Q: The target is an EfeO-type cupredoxin-like domain-containing protein from Sphingomonas.

Target sequence: MGALLSAGFVSPAAAATRTVVIDQMKYAPVPPLKVGDVVTFVNKDLFRHTVTASNNSFNLDLMPGATGRLHINSAGHAAFYCKYHPGMRGTMDAK

Starting antibody Fv: VH: EVQLVESGGGLVQPGGSLRLSCAASGFTIRFRIMHWVRQAPGKGLEWVASILVVVGSTYYADSVKGRFTISADTSKNTAYLQMNSLRAEDTAVYYCARNIISSKYDLAFGYWGQGTLVTVSS VL: DIQMTQSPSSLSASVGDRVTITCRASQSISNWLAWYQQKPGKAPKLLIYSASTLQSGVPSRFSGSRSGTDFTLTISSLQPEDFATYYCQQDFGAPFTFGEGTKVEIK

Co-folded model of the target and the binder:
Amino acid sequence: MGALLSAGFVSPAAAATRTVVIDQMKYAPVPPLKVGDVVTFVNKDLFRHTVTASNNSFNLDLMPGATGRLHINSAGHAAFYCKYHPGMRGTMDAK
Amino acid sequence: EVQLVESGGGLVQPGGSLRLSCAASGFTIRFRIMHWVRQAPGKGLEWVASILVVVGSTYYADSVKGRFTISADTSKNTAYLQMNSLRAEDTAVYYCARNIISSKYDLAFGYWGQGTLVTVSS
Amino acid sequence: DIQMTQSPSSLSASVGDRVTITCRASQSISNWLAWYQQKPGKAPKLLIYSASTLQSGVPSRFSGSRSGTDFTLTISSLQPEDFATYYCQQDFGAPFTFGEGTKVEIK
Repeated sequence: MGALLSAGFVSPAAAATRTVVIDQMKYAPVPPLKVGDVVTFVNKDLFRHTVTASNNSFNLDLMPGATGRLHINSAGHAAFYCKYHPGMRGTMDAK
Repeated sequence: EVQLVESGGGLVQPGGSLRLSCAASGFTIRFRIMHWVRQAPGKGLEWVASILVVVGSTYYADSVKGRFTISADTSKNTAYLQMNSLRAEDTAVYYCARNIISSKYDLAFGYWGQGTLVTVSS
Repeated sequence: DIQMTQSPSSLSASVGDRVTITCRASQSISNWLAWYQQKPGKAPKLLIYSASTLQSGVPSRFSGSRSGTDFTLTISSLQPEDFATYYCQQDFGAPFTFGEGTKVEIK
């Protein structure tokens, strides 16, 4: 029914590109995310870092000065860490 | 062949300024980490400053923060150390160095220049 | 700051001797430790990085090892060209601190 489609249609929020800087042996806090967002990690640190999901669902391996992107395809919580620096950890949440 | 050549050292009065240069050849400094290390006469090695050239991110030893500035000019393939408010304890041979970058991205100082002497004396 | 305690400050040895130099980090630095050799009037030369990986061109008589926060440089059979001062350095985090050095002298 056209009325159900019109009445039930909710425009999704616009997808956004979020930048997360890695510097000083830390990930910057990841802002709240939405499905469809792209997170760009920028390694401004002197050290090689990874953005590795604790469940292994993603891995960005970033040389000093490199960037990497993650596309947010599903809602949920993800913890991540750096393989080269134990204790360097971050989280992200998408709705 | 990788080469690093420091210049700009000399005799300077306390409170004075000097700019050291590290001219690089055999590689492009743009994607490298460049370091300055100093060695006072008869003493050990002391790290001074580092720069990730491509983004300009820097680290400094506490002993030089606010007085020294590391920088780079990719068009001249040269790193610099601007030294202001010099003190007697800054007297040292100043080496520039480059990180080792092969298959590992360790910050180990794989290549060194021959050094330039800075003497801070009245 | 991460302190690197290097010992001994000096030692005397003969050609052919096995020489061992140690460094202790004041906190965990994983394997981010380098060893350098310096001869009088010369720039330091990288020997070992990542605790145990030999730099290209370094003779195999040099080796490095790690046990927790304790790191060891070993020269299995000392040669005349090995008389120098040796430094450890952590590259885990800034400031990139060096040990105070070990002077290896001919006996």

A: All the structures and changes in binding discussed here are computed predictions, not measurements.

Q: Numbering each chain sequentially, what does heavy V55M do?

A: The prediction is about level, so the starting design remains the incumbent. In CDR-H2, Val55 rests against target Lys44. Methionine also reaches target Val42 and Gly65, but heavy Leu52 loses contact with target Leu46, which may cancel the gain.

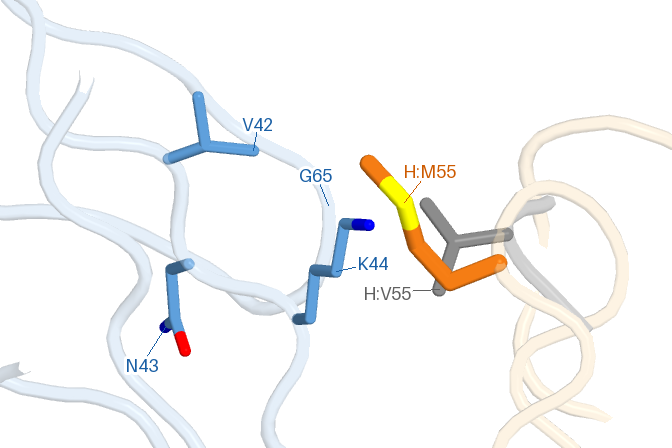
Heavy V55M near target Val42, Lys44 and Gly65, with the old side chain gray, the new one orange and target residues blue. Only one of the repeated predictions is pictured each time, with dashes for its possible hydrogen bonds; the text follows the consensus of the predictions, so the two can differ.

Q: What about heavy I33F with heavy Y59R?

A: That variant comes out far behind in the prediction. Ile33 in CDR-H1 normally meets target Leu46, while Tyr59 in CDR-H2 lies against target Gln24 and Leu46 and hydrogen-bonds to Asp45 and the Gln24 backbone. The variant cannot be placed reliably on the target, and neither mutation can be blamed alone.

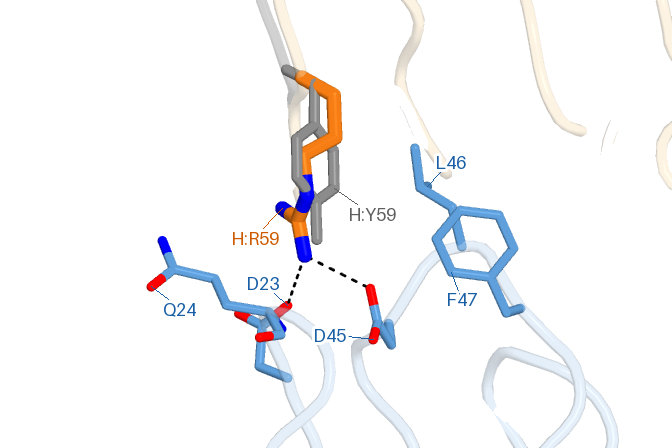
Heavy Y59R with target Gln24, Asp45, Leu46 and Phe47.

Q: And heavy S103P with light F92Y?

A: The modelled interaction gets stronger, making this the incumbent. Heavy position 103, in CDR-H3, has no consistent target contact before or after. In CDR-L3, Phe92 only grazes target Phe47 and His85, whereas Tyr92 settles against target Tyr84 and His85, hydrogen-bonding to the Tyr84 backbone and, through its own backbone, to His85. The added hydroxyl plausibly helps, though the proline could also contribute by shaping its loop.

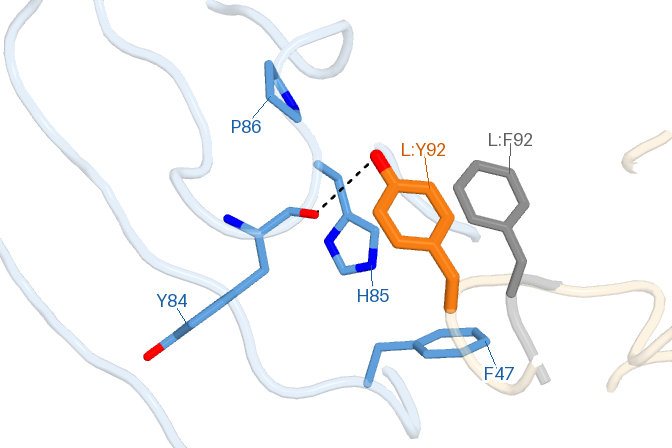
Light F92Y beside target Phe47, Tyr84, His85 and Pro86.

Q: How does light G93Q fare on that incumbent?

A: It falls behind in the prediction and is dropped. Gly93 in CDR-L3 skims target Phe47, and glutamine adds only a faint touch on target Met25. Heavy Pro103 gains a backbone hydrogen bond to target Arg48 and heavy Leu107 meets target Leu46, but heavy Tyr105 leaves target Met63 and Pro64. The rearrangement may be a poor trade, though the contacts give no clear cause.

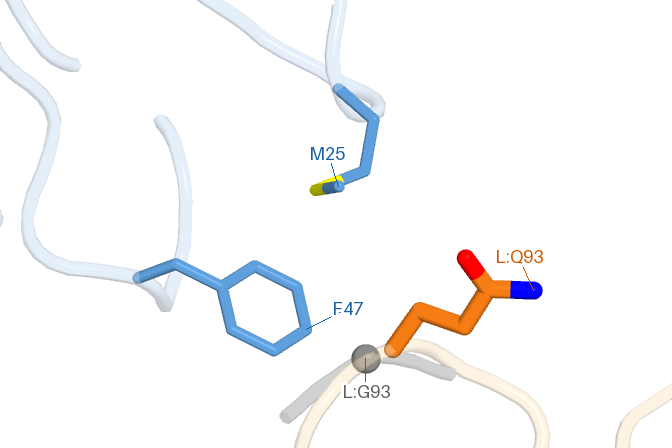
Light G93Q with target Met25 and Phe47.

Q: What happens with heavy Y105G?

A: It comes out ahead in the prediction and is carried forward. Tyr105 in CDR-H3 lies against target Arg48, Met63 and Pro64, while glycine hardly reaches Arg48 and Met63. Reduced contact does not explain a gain. Perhaps removing the ring relieves strain, or glycine allows a more comfortable backbone shape.

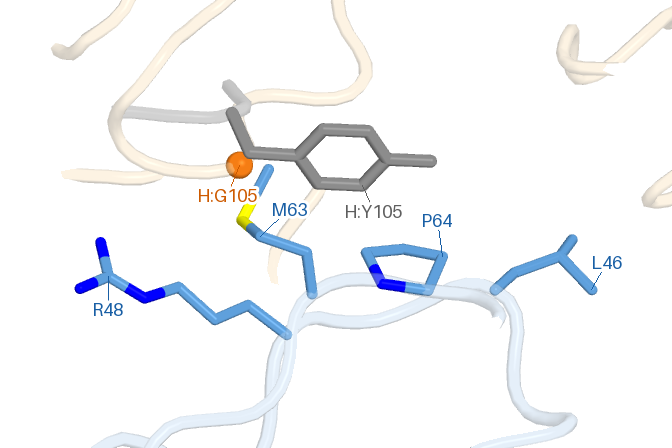
Heavy Y105G near target Arg48, Met63 and Pro64.

Q: What comes of heavy Y59N plus heavy P103D?

A: The modelled interaction gets much weaker, so the incumbent stays. Its Tyr59 spreads across target Gln24, Asp45, Leu46 and Phe47, hydrogen-bonding to Asp45 and the backbones of Gln24 and Met25. The shorter asparagine only brushes Leu46, and neighboring heavy Ser57 and Thr58 lose their bonds to target Asp23 and Gln24. Heavy Asp103 gives up proline's marginal contact with target Arg48 and Met63. Losing the tyrosine looks costlier, but this pair does not isolate it.

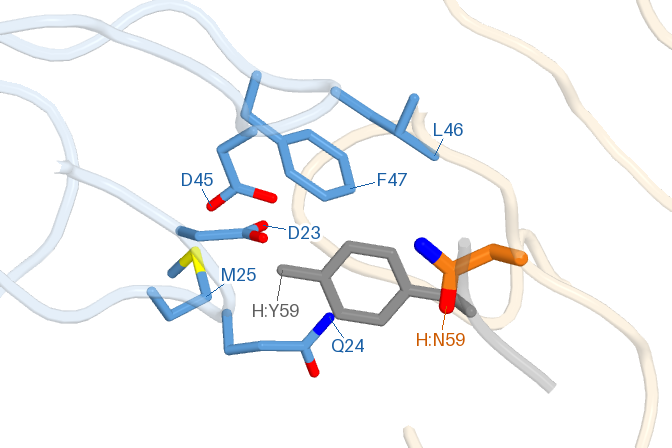
Heavy Y59N with target Gln24, Met25, Asp45, Leu46 and Phe47.

Q: How about heavy I33L?

A: The prediction puts it far behind, and Ile33 is retained. Both isomers sit against target Leu46, so the contacts leave this unexplained. Isoleucine branches closer to the backbone, and that shape may fit this part of CDR-H1 better.

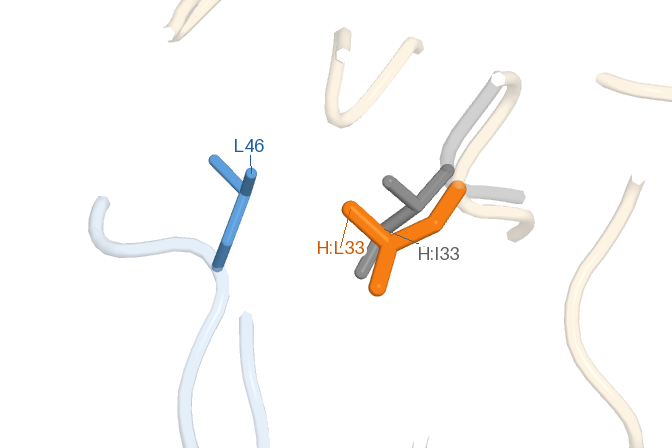
Heavy I33L beside target Leu46.

Q: And heavy T58I together with heavy G105P?

A: This pair greatly weakens the modelled interaction and is set aside. Position 58 in CDR-H2 keeps its backbone hydrogen bond to target Gln24. Pro105 makes fuller contact with target Met63 than glycine does, but adjacent heavy Lys104 loses its backbone bond to target Arg48. Proline's rigid ring may distort CDR-H3, although a cost from Ile58 cannot be excluded.

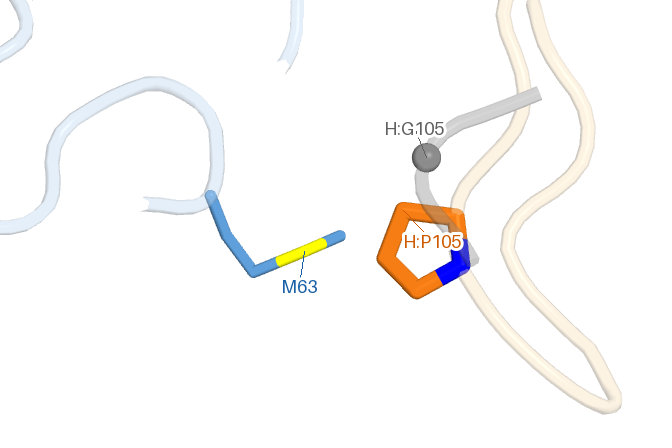
Heavy G105P near target Met63, with the old binder laid onto the new pose.

Q: What does light A94L do?

A: The modelled interaction is essentially unchanged, and alanine stays. Ala94 in CDR-L3 just reaches target Phe47, while leucine nestles against both Leu46 and Phe47. Heavy-chain contacts shift too: Leu52 trades target Leu46 for Lys44, Tyr59 replaces Ser57 in bonding to target Asp23, and Thr58 loses its bond to target Gln24. The extra hydrophobic contact may simply be offset.

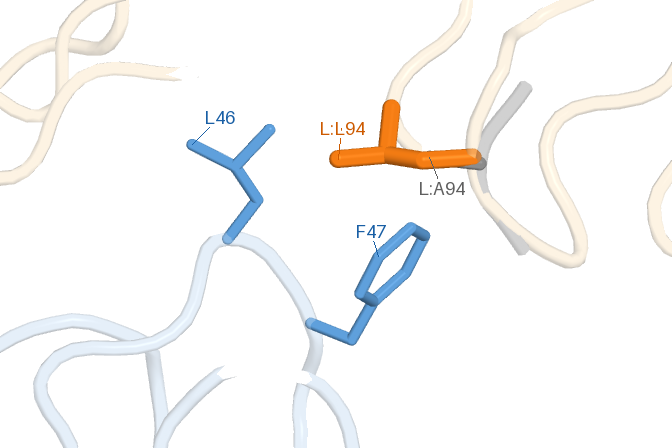
Light A94L with target Leu46 and Phe47.

Q: What about heavy V55F with light Y92F?

A: The variant comes out behind in the prediction, so neither mutation is kept. Heavy Phe55 adds target Val42 and Gly65 to valine's Lys44 contact. In the incumbent, light Tyr92 leans on target His85 and bonds to it through its own backbone. Phe92 touches target Tyr84 and His85, with its backbone bond going to Arg48 instead. Heavy Ser57, Thr58 and Tyr59 also lose hydrogen bonds to target Asp23 or Gln24, which may outweigh the added packing, whichever mutation is responsible.

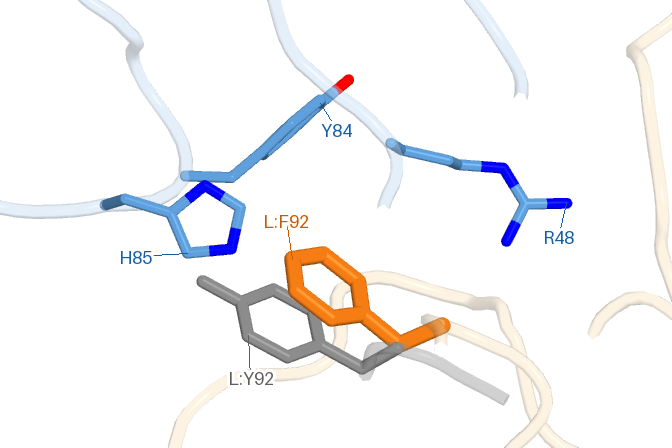
Light Y92F near target Arg48, Tyr84 and His85, with the old binder laid onto the new pose.

Q: How do heavy T58S and light G93M fare?

A: They roughly tie with the incumbent in the prediction and are not adopted. Heavy Ser58 preserves the bond to target Gln24, understandably for one made by its backbone. Light Met93 exchanges glycine's glancing contact with target Phe47 for packing against target Met25, with no evident net benefit for the pair.

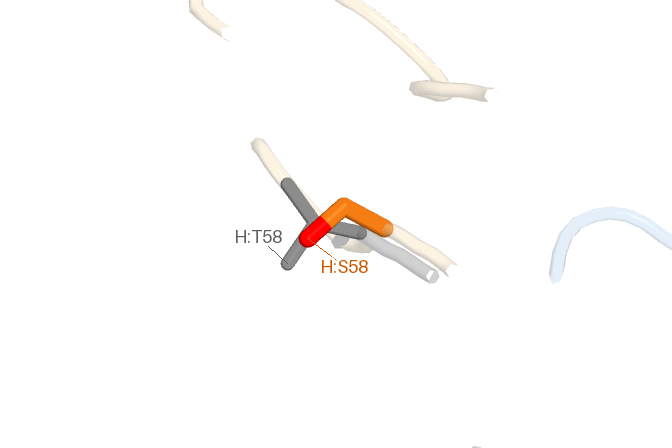
Heavy T58S, with no target residue close enough to be drawn.

Q: And heavy Y59N with light Y92N?

A: The modelled interaction becomes far weaker, and both tyrosines stay. Heavy Tyr59 ordinarily engages the target's Gln24 and Asp45 loops, and light Tyr92 holds target His85. No dependable pose emerges for the variant. Asparagine can hydrogen-bond, but probably lacks the reach and broad surface of these rings.

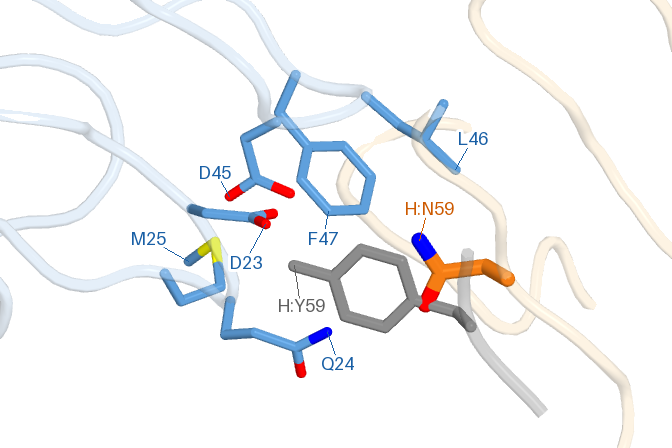
Heavy Y59N near target Asp23, Gln24, Met25, Asp45, Leu46 and Phe47.

Q: What does heavy Y59E do by itself?

A: It lands far behind in the prediction and is discarded. Glutamate keeps contact with target Leu46 but loses the tyrosine's hydrogen bonds and other packing, and places a negative charge near target Asp45. The bonds from heavy Ser57 and Thr58 to target Asp23 and Gln24 vanish too. This variant isolates position 59, where repulsion probably compounds the loss of the ring.

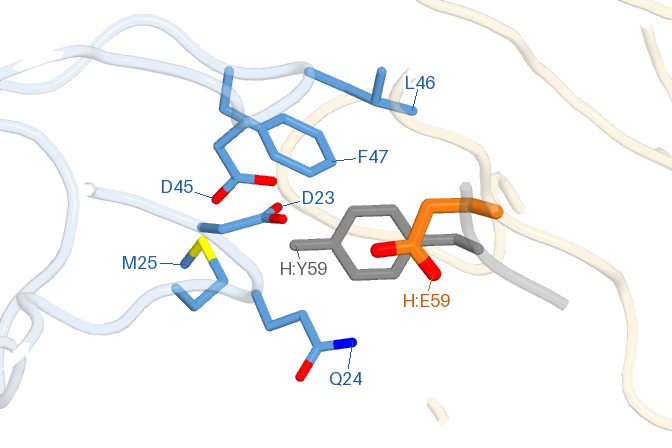
Heavy Y59E with target Gln24, Asp45, Leu46 and Phe47.

Q: How about heavy S50K?

A: A much weaker modelled interaction leaves the incumbent in place. Ser50 in CDR-H2 scarcely contacts target Leu46, and with lysine the complex has no trustworthy pose. A long, charged side chain may be hard to accommodate beside that hydrophobic residue.

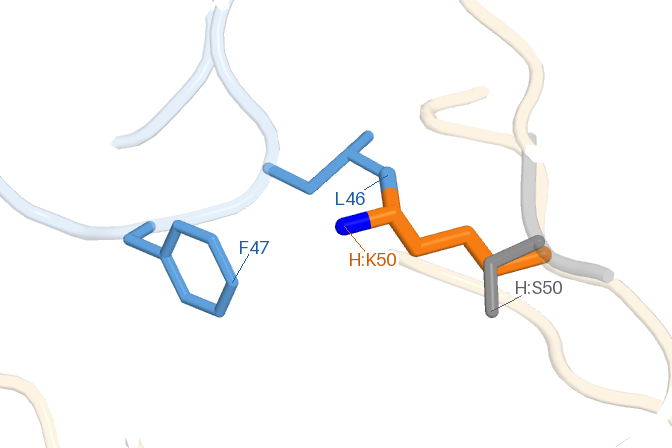
Heavy S50K near target Leu46 and Phe47.

Q: What happens with heavy S57F and light Y92F?

A: Together they come out far behind in the prediction and are dropped. Heavy Ser57 hydrogen-bonds to target Asp23 and the Lys44 backbone, while light Tyr92 meets target His85. The variant's placement is too uncertain to describe new contacts. Replacing serine with a bulky nonpolar ring could break those bonds and crowd the site, but Y92F may share the blame.

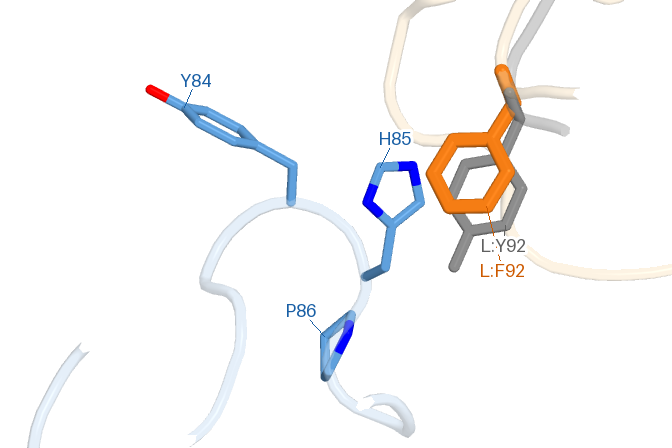
Light Y92F near target Tyr84, His85 and Pro86, with the variant laid onto the earlier design's pose.

Q: And light A94E?

A: The modelled interaction gets far weaker, so Ala94 remains. Glutamate presses against target Phe47, which alanine only skims. Heavy Leu52, Ser57 and Thr58 lose contacts with target Leu46, Asp23 and Gln24, respectively, but they also do so with light Leu94, which is tolerated. The likelier cost is a negative charge set against a hydrophobic ring.

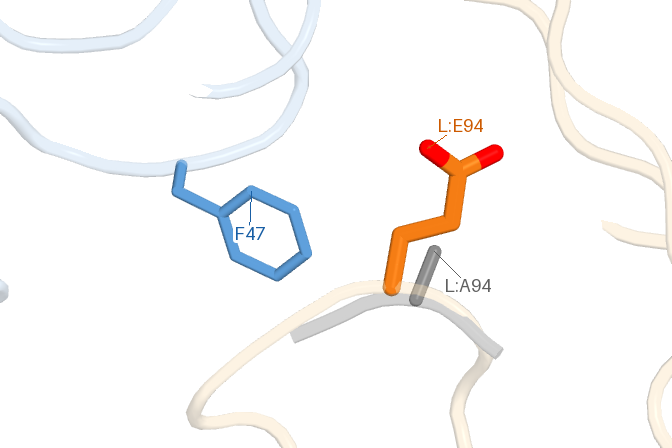
Light A94E beside target Phe47.

Q: What does heavy V55M do on the present incumbent?

A: Here the modelled interaction gets stronger, and the mutation is kept. Methionine retains valine's contact with target Lys44 and extends to Gly65. On the starting design, where it makes little difference, it costs heavy Leu52 its contact with target Leu46. Here that contact survives, which may let the longer reach pay off.

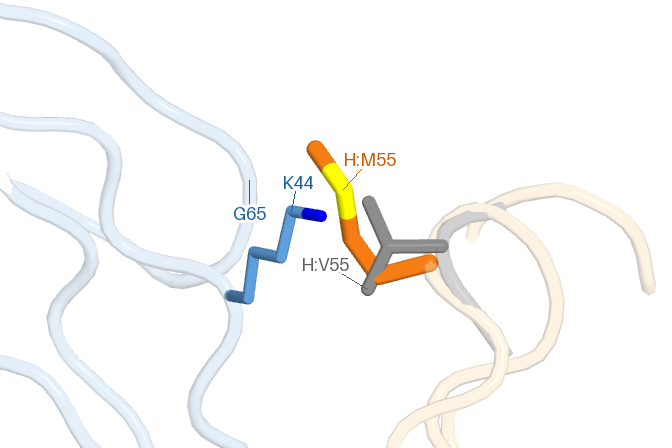
Heavy V55M with target Lys44 and Gly65.

Q: Which design is best overall?

A: The one carrying heavy V55M, S103P and Y105G with light F92Y. It comes out far ahead of the start in the prediction, and its interface is modelled with confidence.

Final antibody Fv: VH: EVQLVESGGGLVQPGGSLRLSCAASGFTIRFRIMHWVRQAPGKGLEWVASILVVMGSTYYADSVKGRFTISADTSKNTAYLQMNSLRAEDTAVYYCARNIISPKGDLAFGYWGQGTLVTVSS VL: DIQMTQSPSSLSASVGDRVTITCRASQSISNWLAWYQQKPGKAPKLLIYSASTLQSGVPSRFSGSRSGTDFTLTISSLQPEDFATYYCQQDYGAPFTFGEGTKVEIK

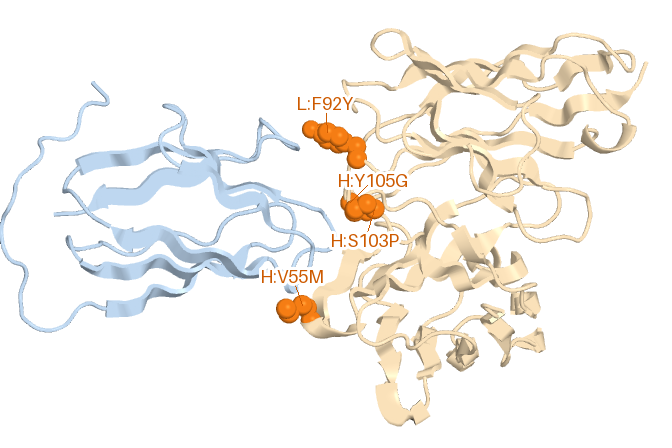
The whole final complex, with the target pale blue, the binder pale orange and side chains that differ from the start as orange spheres.

Q: What does this target want from a binder?

A: The predictions favor hydrophobic side chains around target Leu46 and Phe47: heavy Ile33 and Leu52 on the former, heavy Leu107 and light Phe96 on the latter. Heavy position 59 suits tyrosine, which packs across two target loops and hydrogen-bonds to both. Small, polar heavy Ser57 and the backbones of heavy Thr58 and Lys104 add further bonds. Around that core, the preferred combination has light Tyr92 against target His85, a flexible heavy Met55 over target Lys44 and Gly65, and glycine at heavy 105.

The predictions disfavor charge beside the hydrophobic patch, as with heavy Lys50 or light Glu94, along with replacing heavy Tyr59 or even reshaping heavy Ile33 to leucine. Extra packing alone is no reliable gain, especially when existing hydrogen bonds are lost in exchange.